# Mutational analysis of a nanobody designed against Arabidopsis LPXK

The target was the probable mitochondrial tetraacyldisaccharide 4'-kinase (LPXK) of *Arabidopsis thaliana*.

Target sequence: IASSLYGVALQIRRSLYRYSLLQKHRLPVPVISVGNLSWGGNGKTPMVEYISQFLVDSGLTPLILTRGYAGGDEVKMLERHLRGGPVKIGVGANRAATAALFLDKYGCVDSSSLRSFFDLHERAQVWTISEKIGCIILDDGMQHWSLSRDLEIVMLNGLNPWGNGHLMPHGPLREPLLALERADVAVVHHVDLITKQSLRDIENMIQGFKKSIPIFYSKMVPKYLFDVKNARSHVALEALRCASVLCVSAIGSADAFVKSIEMTGAHYVDRLDFSDHHLFEAEDVETMSRRAKGLEHKSNCKPIIVVTEKDYDRDPEILKCLDSYTVLVLCSELQITPILETDVDSFNYTLMKALAAKFYVSS

Starting nanobody, numbered sequentially along the chain: QVQLVESGGGVVQPGRSLRLSCAASGFTFSSMAMAWYRQAPGKQRELVAFISSESDVINYADSVKGRFTISRDNSKNTMYLQMNSLKPEDTAVYYCARVKVYEASGVFRVFDYWGQGTQVTVSS

The two are predicted to dock like this:
Amino acid sequence: IASSLYGVALQIRRSLYRYSLLQKHRLPVPVISVGNLSWGGNGKTPMVEYISQFLVDSGLTPLILTRGYAGGDEVKMLERHLRGGPVKIGVGANRAATAALFLDKYGCVDSSSLRSFFDLHERAQVWTISEKIGCIILDDGMQHWSLSRDLEIVMLNGLNPWGNGHLMPHGPLREPLLALERADVAVVHHVDLITKQSLRDIENMIQGFKKSIPIFYSKMVPKYLFDVKNARSHVALEALRCASVLCVSAIGSADAFVKSIEMTGAHYVDRLDFSDHHLFEAEDVETMSRRAKGLEHKSNCKPIIVVTEKDYDRDPEILKCLDSYTVLVLCSELQITPILETDVDSFNYTLMKALAAKFYVSS
Amino acid sequence: QVQLVESGGGVVQPGRSLRLSCAASGFTFSSMAMAWYRQAPGKQRELVAFISSESDVINYADSVKGRFTISRDNSKNTMYLQMNSLKPEDTAVYYCARVKVYEASGVFRVFDYWGQGTQVTVSS
């Protein structure tokens, strides 16, 4: 019943915007929304980071806008990854107000400069890097209808794209699947962990709602680890080969994390899963220690405890309390998986083309 | 109407502790980041501590790091500052402030409401 009332509220909101009874704010720079239809494990934050780094490498300074509530660990991870570069990360409940304050503080690249950049993007990077904000990325932006966007990217968890098919709170869906009609690009995440038939079924479902939508694929690729006691450390993935590993996580895609560790060649893999966004407490550290001790006894070697970056960034200090064990953080990067050898460039091209279109319509 | 009311100030000897409270009303406390500022006589206000809405981002001024602890109880709409190992230079009026917008790097914060302040005096 609660899900049905939520569904009615969503229909009312949709109608209000459709009939122009509520107004959308337009911002003076291109706006990319990265969002999802369901909670958990769909690669949203890695995609925000990917797009941010791509824009920086192209010579444009992005501003990421986030609310920071349930995703405070995500804000900390983004900041840690993007630290030292020009990306701005604004946190505030009202995305439009946050945007205005940051544009006032840092300045906004003017319309003619942006048009030149997108028309000749490699040349805009020549020798002047603008410190002014040239693009805005809405982290988890799909449900924020009050801001006009130039590109709507929807992330889908390939392992569980639809949940039980029901809206919150009965199921994990934040909007009906019909909302896919608003997406400009769909990205199926964790494609390395699903069968070709599952991927085909997901594609068919997406295309059932929007036939011509570009569909891209992504996965998380493990790159290295670092010790929780030394965040500057760099431990090769090979350190896990033939080891006993205890995987500890409080994320939406614990299965994907465990499979990533299994693929490193670890001899024995045990897991301790907490609910998504769980903040570790002293009691949890005790549980981790007990589980590791049991694994140590069984395997006759001291296990390595491995956590995700999100779990580390939530509270880096509490994990240091595991003095008796090596605790490593698995660092992964988003990879857009080509169907053909050119698909990665196709995503970046699609991104830039969509942003460039703003200046032929709005100016 | 947004109101921020500080309490818990007083006169204490060096090395002792105090706990400040900030009672918030008139807004959704659990959705807003909060901060403690202080102003000593003849000096500018300085940030003491910052806490995000979910307590997952916390910052301290270097002068108080390791001695002060900021916390919040969203169910009681209250923010706290536990001040241990107090020194005479901690003597100031302490203000509770609401953060409207902040940058994740900590470079930029915008505050929209302030409390009236509570006096903390550290002397023998």
């Amino acid at each position: 019943i609660a899900s049905s009332l939520y569904g009615v509220a969503l229909q009312i909101r949709r109608s209000l915007y459709r009939y122009s009874l509520l107004q959308k704010h337009r911002l003076p720079v291109p706006v990319i929304s990265v969002g999802n239809l369901s909670w958990g494990g769909n690669g949203k934050t890695p995609m925000v980071e990917y797009i941010s780094q791509f824009l920086v490498d192209s010579g444009l300074t992005p501003l990421i806008l986030t609310r920071g509530y349930a995703g405070g660990d995500e804000v900390k991870m983004l900041e840690r990854h993007l630290r030292g570069g020009p990306v701005k990360i604004g946190v505030g409940a009202n995305r439009a107000a946050t945007a205005a304050l940051f544009l006032d503080k840092y300045g906004c690249v003017d319309s003619s400069s942006l048009r030149s950049f997108f028309d000749l993007h490699e040349r805009a990077q020549v020798w002047t890097i603008s410190e002014k904000i040239g693009c805005i990325i809405l982290d988890d932006g799909m449900q924020h209808w009050s801001l006009s966007r130039d590109l709507e990217i929807v992330m889908l968890n390939g392992l569980n794209p639809w949940g039980n098919g029901h809206l919150m709170p009965h199921g994990p869906l934040r909007e009906p699947l019909l909302a896919l009609e608003r997406a400009d690009v769909a990205v199926v995440h964790h494609v390395d962990l699903i069968t070709k038939q599952s991927l085909r079924d997901i594609e068919n479902m997406i295309q059932g709602f929007k036939k011509s939508i570009p569909i891209f694929y992504s996965k998380m690729v493990p790159k290295y680890l670092f010790d929780v006691k030394n965040a500057r450390s760099h431990v090769a993935l090979e350190a896990l080969r033939c080891a006993s590993v205890l995987c500890v996580s409080a994320i939406g895609s614990a299965d994907a994390f465990v499979k990533s560790i299994e693929m490193t060649g670890a001899h024995y893999v045990d897991r301790l899963d907490f609910s998504d966004h769980h903040l570790f407490e002293a009691e949890d550290v005790e549980t981790m220690s007990r589980r590791a001790k049991g694994l140590e006894h069984k395997s006759n070697c001291k296990p390595i405890i491995v956590v995700t970056e999100k779990d580390y960034d939530r509270d880096p200090e509490i994990l240091k309390c595991l003095d008796s064990y090596t605790v490593l953080v698995l660092c992964s990067e988003l990879q857009i998986t080509p169907i053909l050898e050119t698909d990665v460039d196709s995503f970046n091209y699609t991104l830039m083309k969509a942003l460039a279109a703003k200046f032929y319509v709005s100016s | 109407q947004v109101q921020l009311v500080e309490s818990g100030g007083g006169v204490v000897q060096p090395g002792r502790s105090l706990r400040l409270s900030c009672a918030a009303s008139g807004f959704t406390f659990s959705s807003m980041a909060m901060a403690w500022y202080r102003q000593a006589p003849g000096k500018q206000r300085e940030l003491v501590a910052f806490i995000s809405s979910e307590s997952d981002v916390i910052n301290y001024a270097d002068s108080v790091k390791g001695r002060f602890t900021i916390s919040r109880d969203n169910s009681k709409n209250t923010m706290y500052l536990q001040m241990n190992s107090l020194k005479p230079e901690d003597t100031a009026v302490y203000y509770c402030a609401r953060v409207k917008v902040y940058e994740a790097s900590g470079v930029f914060r915008v505050f929209d409401y302030w409390g009236q302040g509570t006096q903390v005096t550290v002397s023998s």

Every structure and every effect on binding described here was predicted by computation rather than measured.

## 1. Ala104 to Leu and Ser105 to Glu

The first mutant combined Ala104 to Leu with Ser105 to Glu in the nanobody's CDR3, and predicted binding was essentially unchanged. Like alanine, Leu104 lay against target Glu79 and Ile89 and shared a backbone hydrogen bond with Ile89. Glu105 met target Glu79 more fully than the serine had, but brought like charges together. In CDR2, binder Asp56 formed a salt bridge with target Lys76 while losing contact with target Gly72. Gains and losses may have cancelled, and the starting design remained the parent sequence.

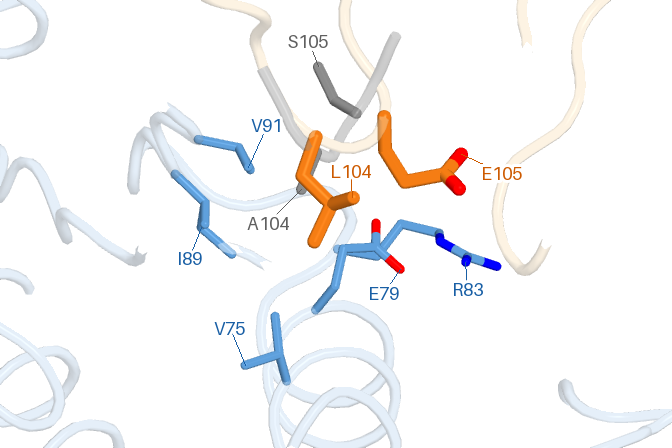
Ala104 to Leu and Ser105 to Glu, with old side chains in gray, new ones in orange, and target Val75, Glu79, Arg83, Ile89 and Val91 in blue. Here and below, any dashes link polar atoms that lie close in one sampled model; the text goes by what most predictions agree on, which may be fewer bonds.

## 2. Glu54 to Gly and Ala104 to Val

Together, Glu54 to Gly in CDR2 and Ala104 to Val in CDR3 were predicted to strengthen binding slightly. Glycine gave up the glutamate's contact with target Tyr69. Val104 kept the interactions of the alanine and also reached Val75 on a target helix, a plausible hydrophobic gain. Neither mutation was tested alone, so the benefit could not be assigned to either. Both were carried forward in the new parent sequence.

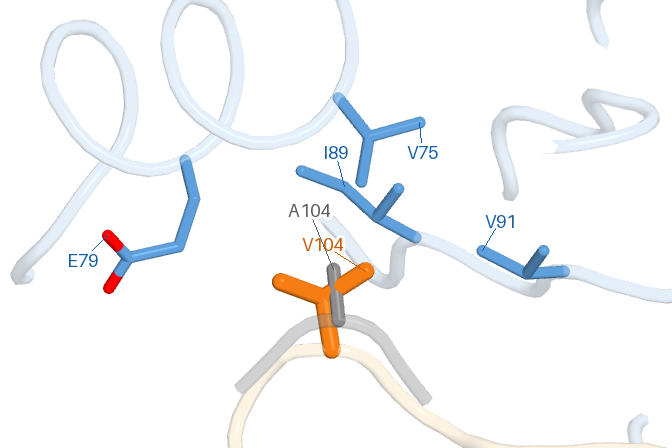
Ala104 to Val beside target Val75, Glu79, Ile89 and Val91.

## 3. Val107 to Gly

Changing Val107 to Gly in CDR3 left the nanobody about as likely to bind, by the model. The valine had only grazed target Tyr106, and glycine made similarly marginal contact with target Lys105 and Tyr106. This suggested that the valine side chain offered little net benefit at the edge of the interface. The parent sequence was kept.

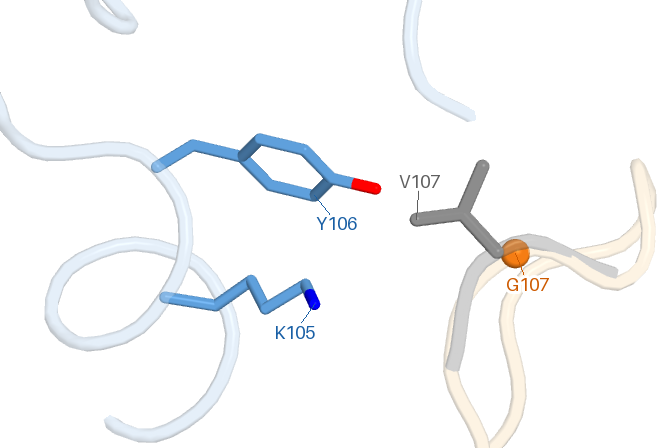
Val107 to Gly near target Lys105 and Tyr106.

## 4. Val107 to Thr

The mutation Val107 to Thr made no appreciable difference to predicted binding. Threonine resembles valine in shape, with a hydroxyl in place of a methyl group, but it found no lasting partner on the target, and the faint contact with target Tyr106 lapsed. Elsewhere, binder Lys100 regained a contact with target Leu101 that the starting design had made. The mutation was not retained.

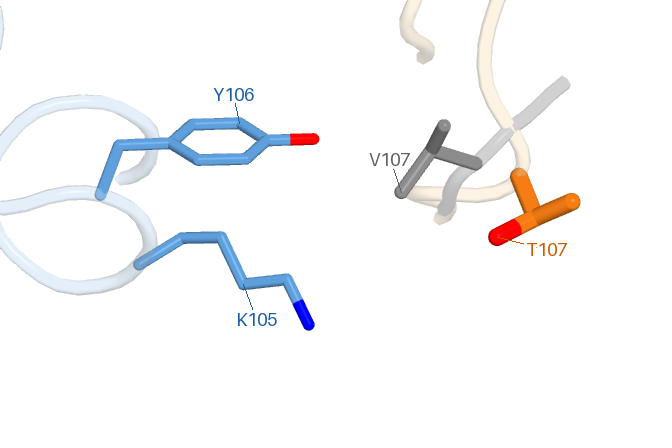
Val107 to Thr, shown with target Lys105 and Tyr106.

## 5. Gly54 to Leu

The mutant carrying Gly54 to Leu in CDR2 was expected to be a weaker binder than the parent sequence. Glycine had made no persistent contact, whereas leucine rested against target Ala70 and Gly71, so the added contact did not account for the result. One possibility was that the binder loop benefited from the backbone freedom of glycine, or accommodated a bulky hydrophobic group poorly. Gly54 stayed in place.

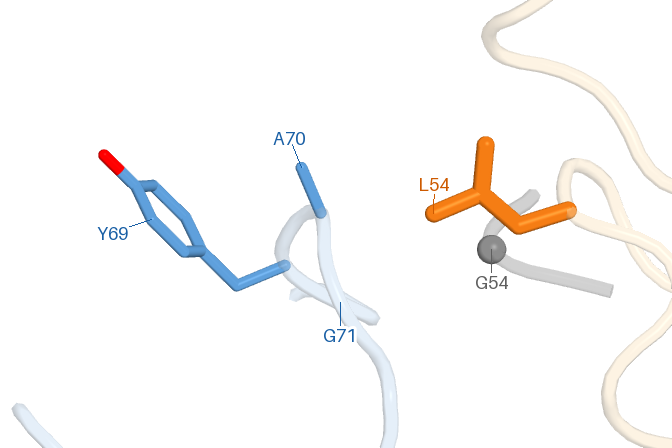
Gly54 to Leu alongside target Tyr69, Ala70 and Gly71.

## 6. Val107 to Ser

Val107 to Ser was predicted to boost binding. Serine only brushed target Lys105 and Tyr106, much as valine had brushed the tyrosine. A small polar residue might suit a peripheral site, yet neither the smaller glycine nor the hydroxyl-bearing threonine had helped, and the contacts left the advantage of serine unexplained. This mutant became the parent sequence.

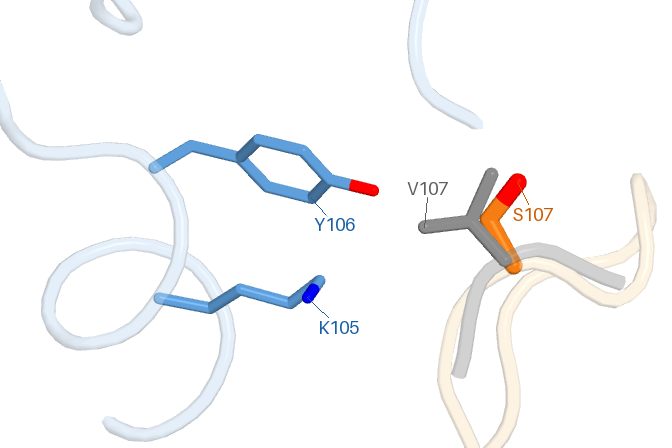
Val107 to Ser next to target Lys105 and Tyr106.

## 7. Val57 to Ser

With Val57 to Ser in CDR2, predicted binding stayed at about the level of the parent sequence. Neither residue engaged the target consistently in this background, which probably explained the tolerance for a polar group in place of a hydrophobic one. Binder Ser105 gained a hydrogen bond to target Glu79, while binder Ser53 lost one to the backbone of target Gly68. The mutation was set aside.

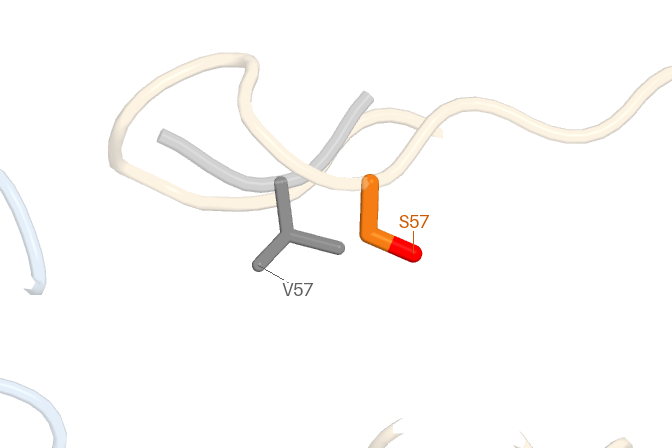
Val57 to Ser, with no target residue close enough to be drawn.

## 8. Glu103 to Asp

Shortening Glu103 to Asp in CDR3 was predicted neither to strengthen nor to weaken binding. Aspartate preserved the hydrogen bond to target Tyr106 and the contact with target Phe102, although it no longer lay closely against the tyrosine. Binder Val101 and Phe108 lost some hydrophobic contact, and a backbone hydrogen bond appeared between binder Asp56 and target Lys76. Either acidic side chain therefore seemed an adequate partner for the tyrosine hydroxyl. The parent sequence kept Glu103.

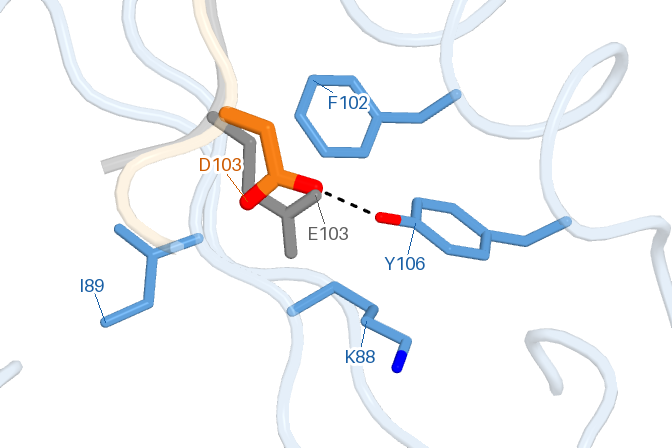
Glu103 to Asp among target Lys88, Ile89, Phe102 and Tyr106.

## 9. Val57 to Phe

By the model, Val57 to Phe made the nanobody more likely to bind. Where valine had lacked a stable contact, the phenyl ring settled against Val75, Lys76 and Glu79 on a target helix. Lysine and glutamate carry methylene groups beneath their charged ends, and together with a valine these can offer a ring a partly nonpolar surface. The gain probably reflected a reach that valine and serine lacked, although a hydrogen bond from binder Ser105 to target Glu79 also appeared. That bond had accompanied the neutral Ser57 mutant too, making it a less likely cause. Phe57 entered the parent sequence.

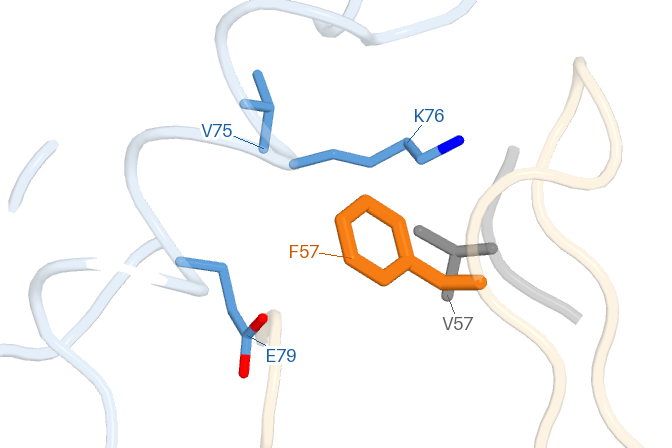
Val57 to Phe with target Val75, Lys76 and Glu79.

## 10. Tyr102 to Trp

After the CDR3 mutation Tyr102 to Trp, predicted binding was stronger. Both residues lay against Val91 in a target strand and formed a main-chain hydrogen bond with it. The larger indole may have covered this hydrophobic site more completely, but the contacts alone did not explain the gain: tryptophan acquired no new partner, and binder Phe57 and Ser105 both lost their interactions with target Glu79. Trp102 was carried forward.

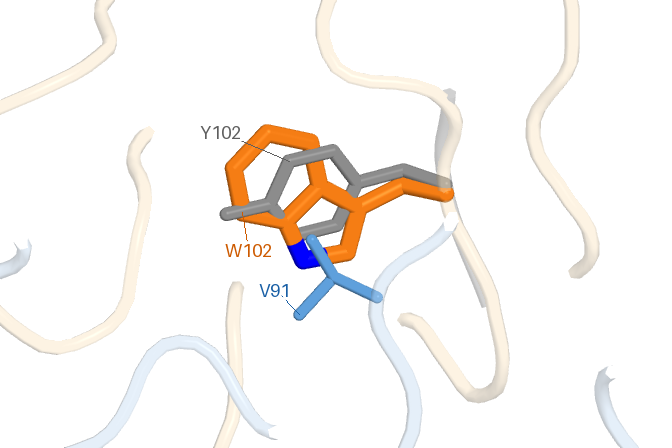
Tyr102 to Trp beside target Val91.

## 11. Phe57 to Tyr and Ser107 to Glu

Combining Phe57 to Tyr with Ser107 to Glu was predicted to diminish binding. Tyr57 stayed against target Val75 and Lys76 and added hydrogen bonding to their backbone, while Glu107, like serine, only skirted target Lys105 and Tyr106. Binder Asp56 lost contact with target Gly72, and binder Ser31 gained contact with target Tyr69. The cost of removing water from the new hydroxyl or carboxylate may have outweighed the added bonding, but the two mutations could not be separated. Neither was kept.

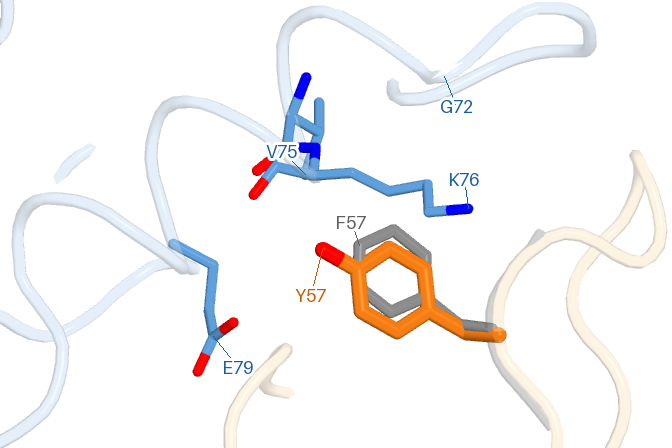
Phe57 to Tyr near target Gly72, Val75, Lys76 and Glu79.

## 12. Phe57 to Ile

The Phe57 to Ile mutant was less likely to bind than the parent sequence, according to the model. Isoleucine made only glancing contact with target Ala70, Val75 and Lys76, whereas the ring had rested against the latter two. New interactions of binder Ser30 and Ser53 around target Gly68 and Tyr69 evidently did not compensate. Taken with the valine and serine variants, this suggested that the position needed the reach or flat face of a ring, beyond hydrophobicity alone. Phe57 was retained.

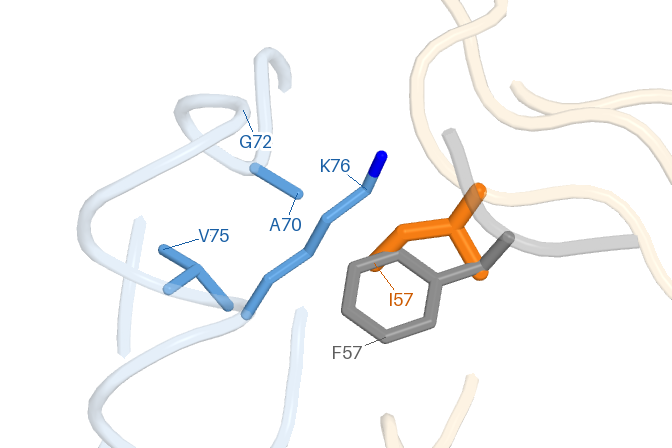
Phe57 to Ile, shown with target Ala70, Gly72, Val75 and Lys76.

## 13. Trp102 to Met

Mutating Trp102 to Met gave what was expected to be a far weaker binder. The main-chain hydrogen bond with target Val91 survived, but the side chain no longer lay against that residue. CDR2 also changed, gaining contacts with target Gly68 to Ala70 while binder Asp56 left target Gly72 and binder Phe57 left target Val75. A flexible thioether apparently could not replace the broad aromatic surface of tryptophan or tyrosine, which may also have helped to seat the neighbouring loop. The parent sequence was unchanged.

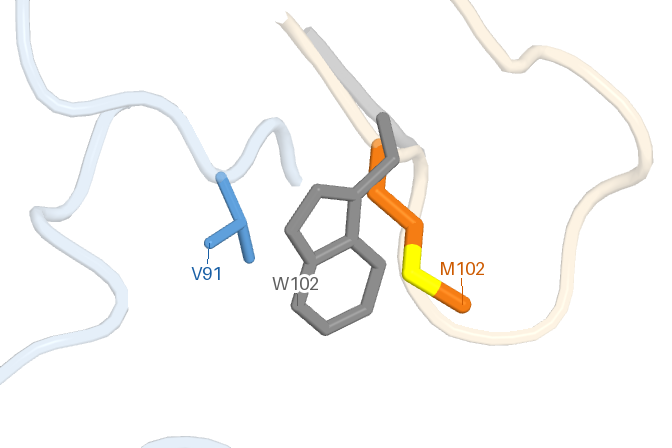
Trp102 to Met next to target Val91.

## 14. Phe108 to Val

Phe108 to Val in CDR3 was predicted to weaken binding greatly. The phenylalanine had spanned Leu101, Phe102 and Lys105 on a target helix, and valine kept the latter two but lost the leucine. Backbone hydrogen bonds gained by binder Ser53 and Ser107 did not make up the difference. The smaller side chain probably left this largely hydrophobic patch incompletely covered, and the mutation was not adopted.

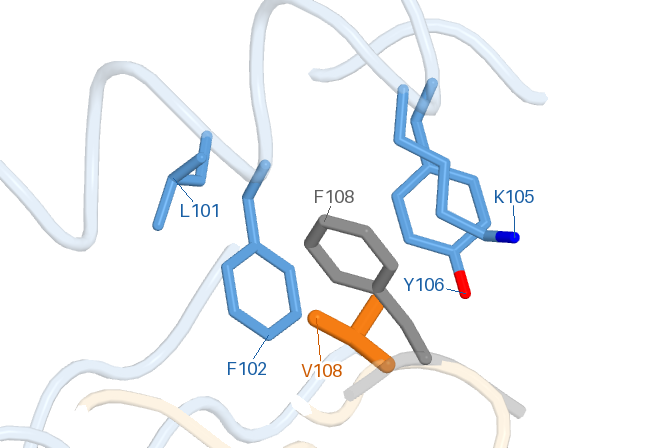
Phe108 to Val with target Leu101, Phe102, Lys105 and Tyr106.

## The final design and the preferences of the target

The best design of the series was mutant 10, which was expected to be a far stronger binder than the starting nanobody. It carried Glu54 to Gly, Val57 to Phe, Tyr102 to Trp, Ala104 to Val and Val107 to Ser.

Final sequence: QVQLVESGGGVVQPGRSLRLSCAASGFTFSSMAMAWYRQAPGKQRELVAFISSGSDFINYADSVKGRFTISRDNSKNTMYLQMNSLKPEDTAVYYCARVKVWEVSGSFRVFDYWGQGTQVTVSS

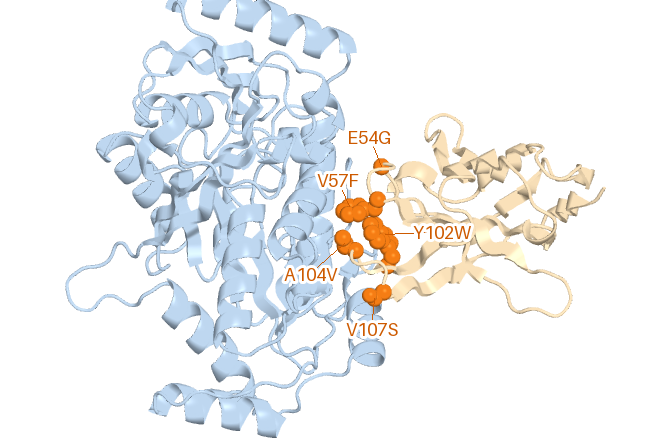
The whole final complex, with the target in pale blue, the binder in pale orange and the side chains that differ from the start as orange spheres.

CDR3 carried most of this confidently modelled interface. Binder Trp102 and Val104 formed backbone hydrogen bonds with target strand residues Val91 and Ile89, respectively. Binder Lys100, Val101, Phe108 and Val110 gathered around target Leu101 on the adjacent helix, and binder Glu103 hydrogen bonded to target Tyr106. From CDR2, Asp56 and Phe57 covered target Gly72, Val75 and Lys76.

The predictions favored aromatic side chains at three binder positions: tryptophan at 102, and phenylalanine at 57 and 108. Aliphatic replacements were disfavored at all three, most severely at 102 and 108. Either acidic residue was accepted at 103, and serine was preferred at 107 for reasons the contacts did not reveal. Glycine at 54 and valine at 104 were slightly favored as a pair, whereas the predictions argued against leucine at 54 and against combining Tyr57 with Glu107. Overall, they favored keeping the backbone pairing with the target strand and covering the nearby nonpolar surfaces with rings, while extra contacts or hydrogen bonds at the periphery were no reliable route to stronger predicted binding.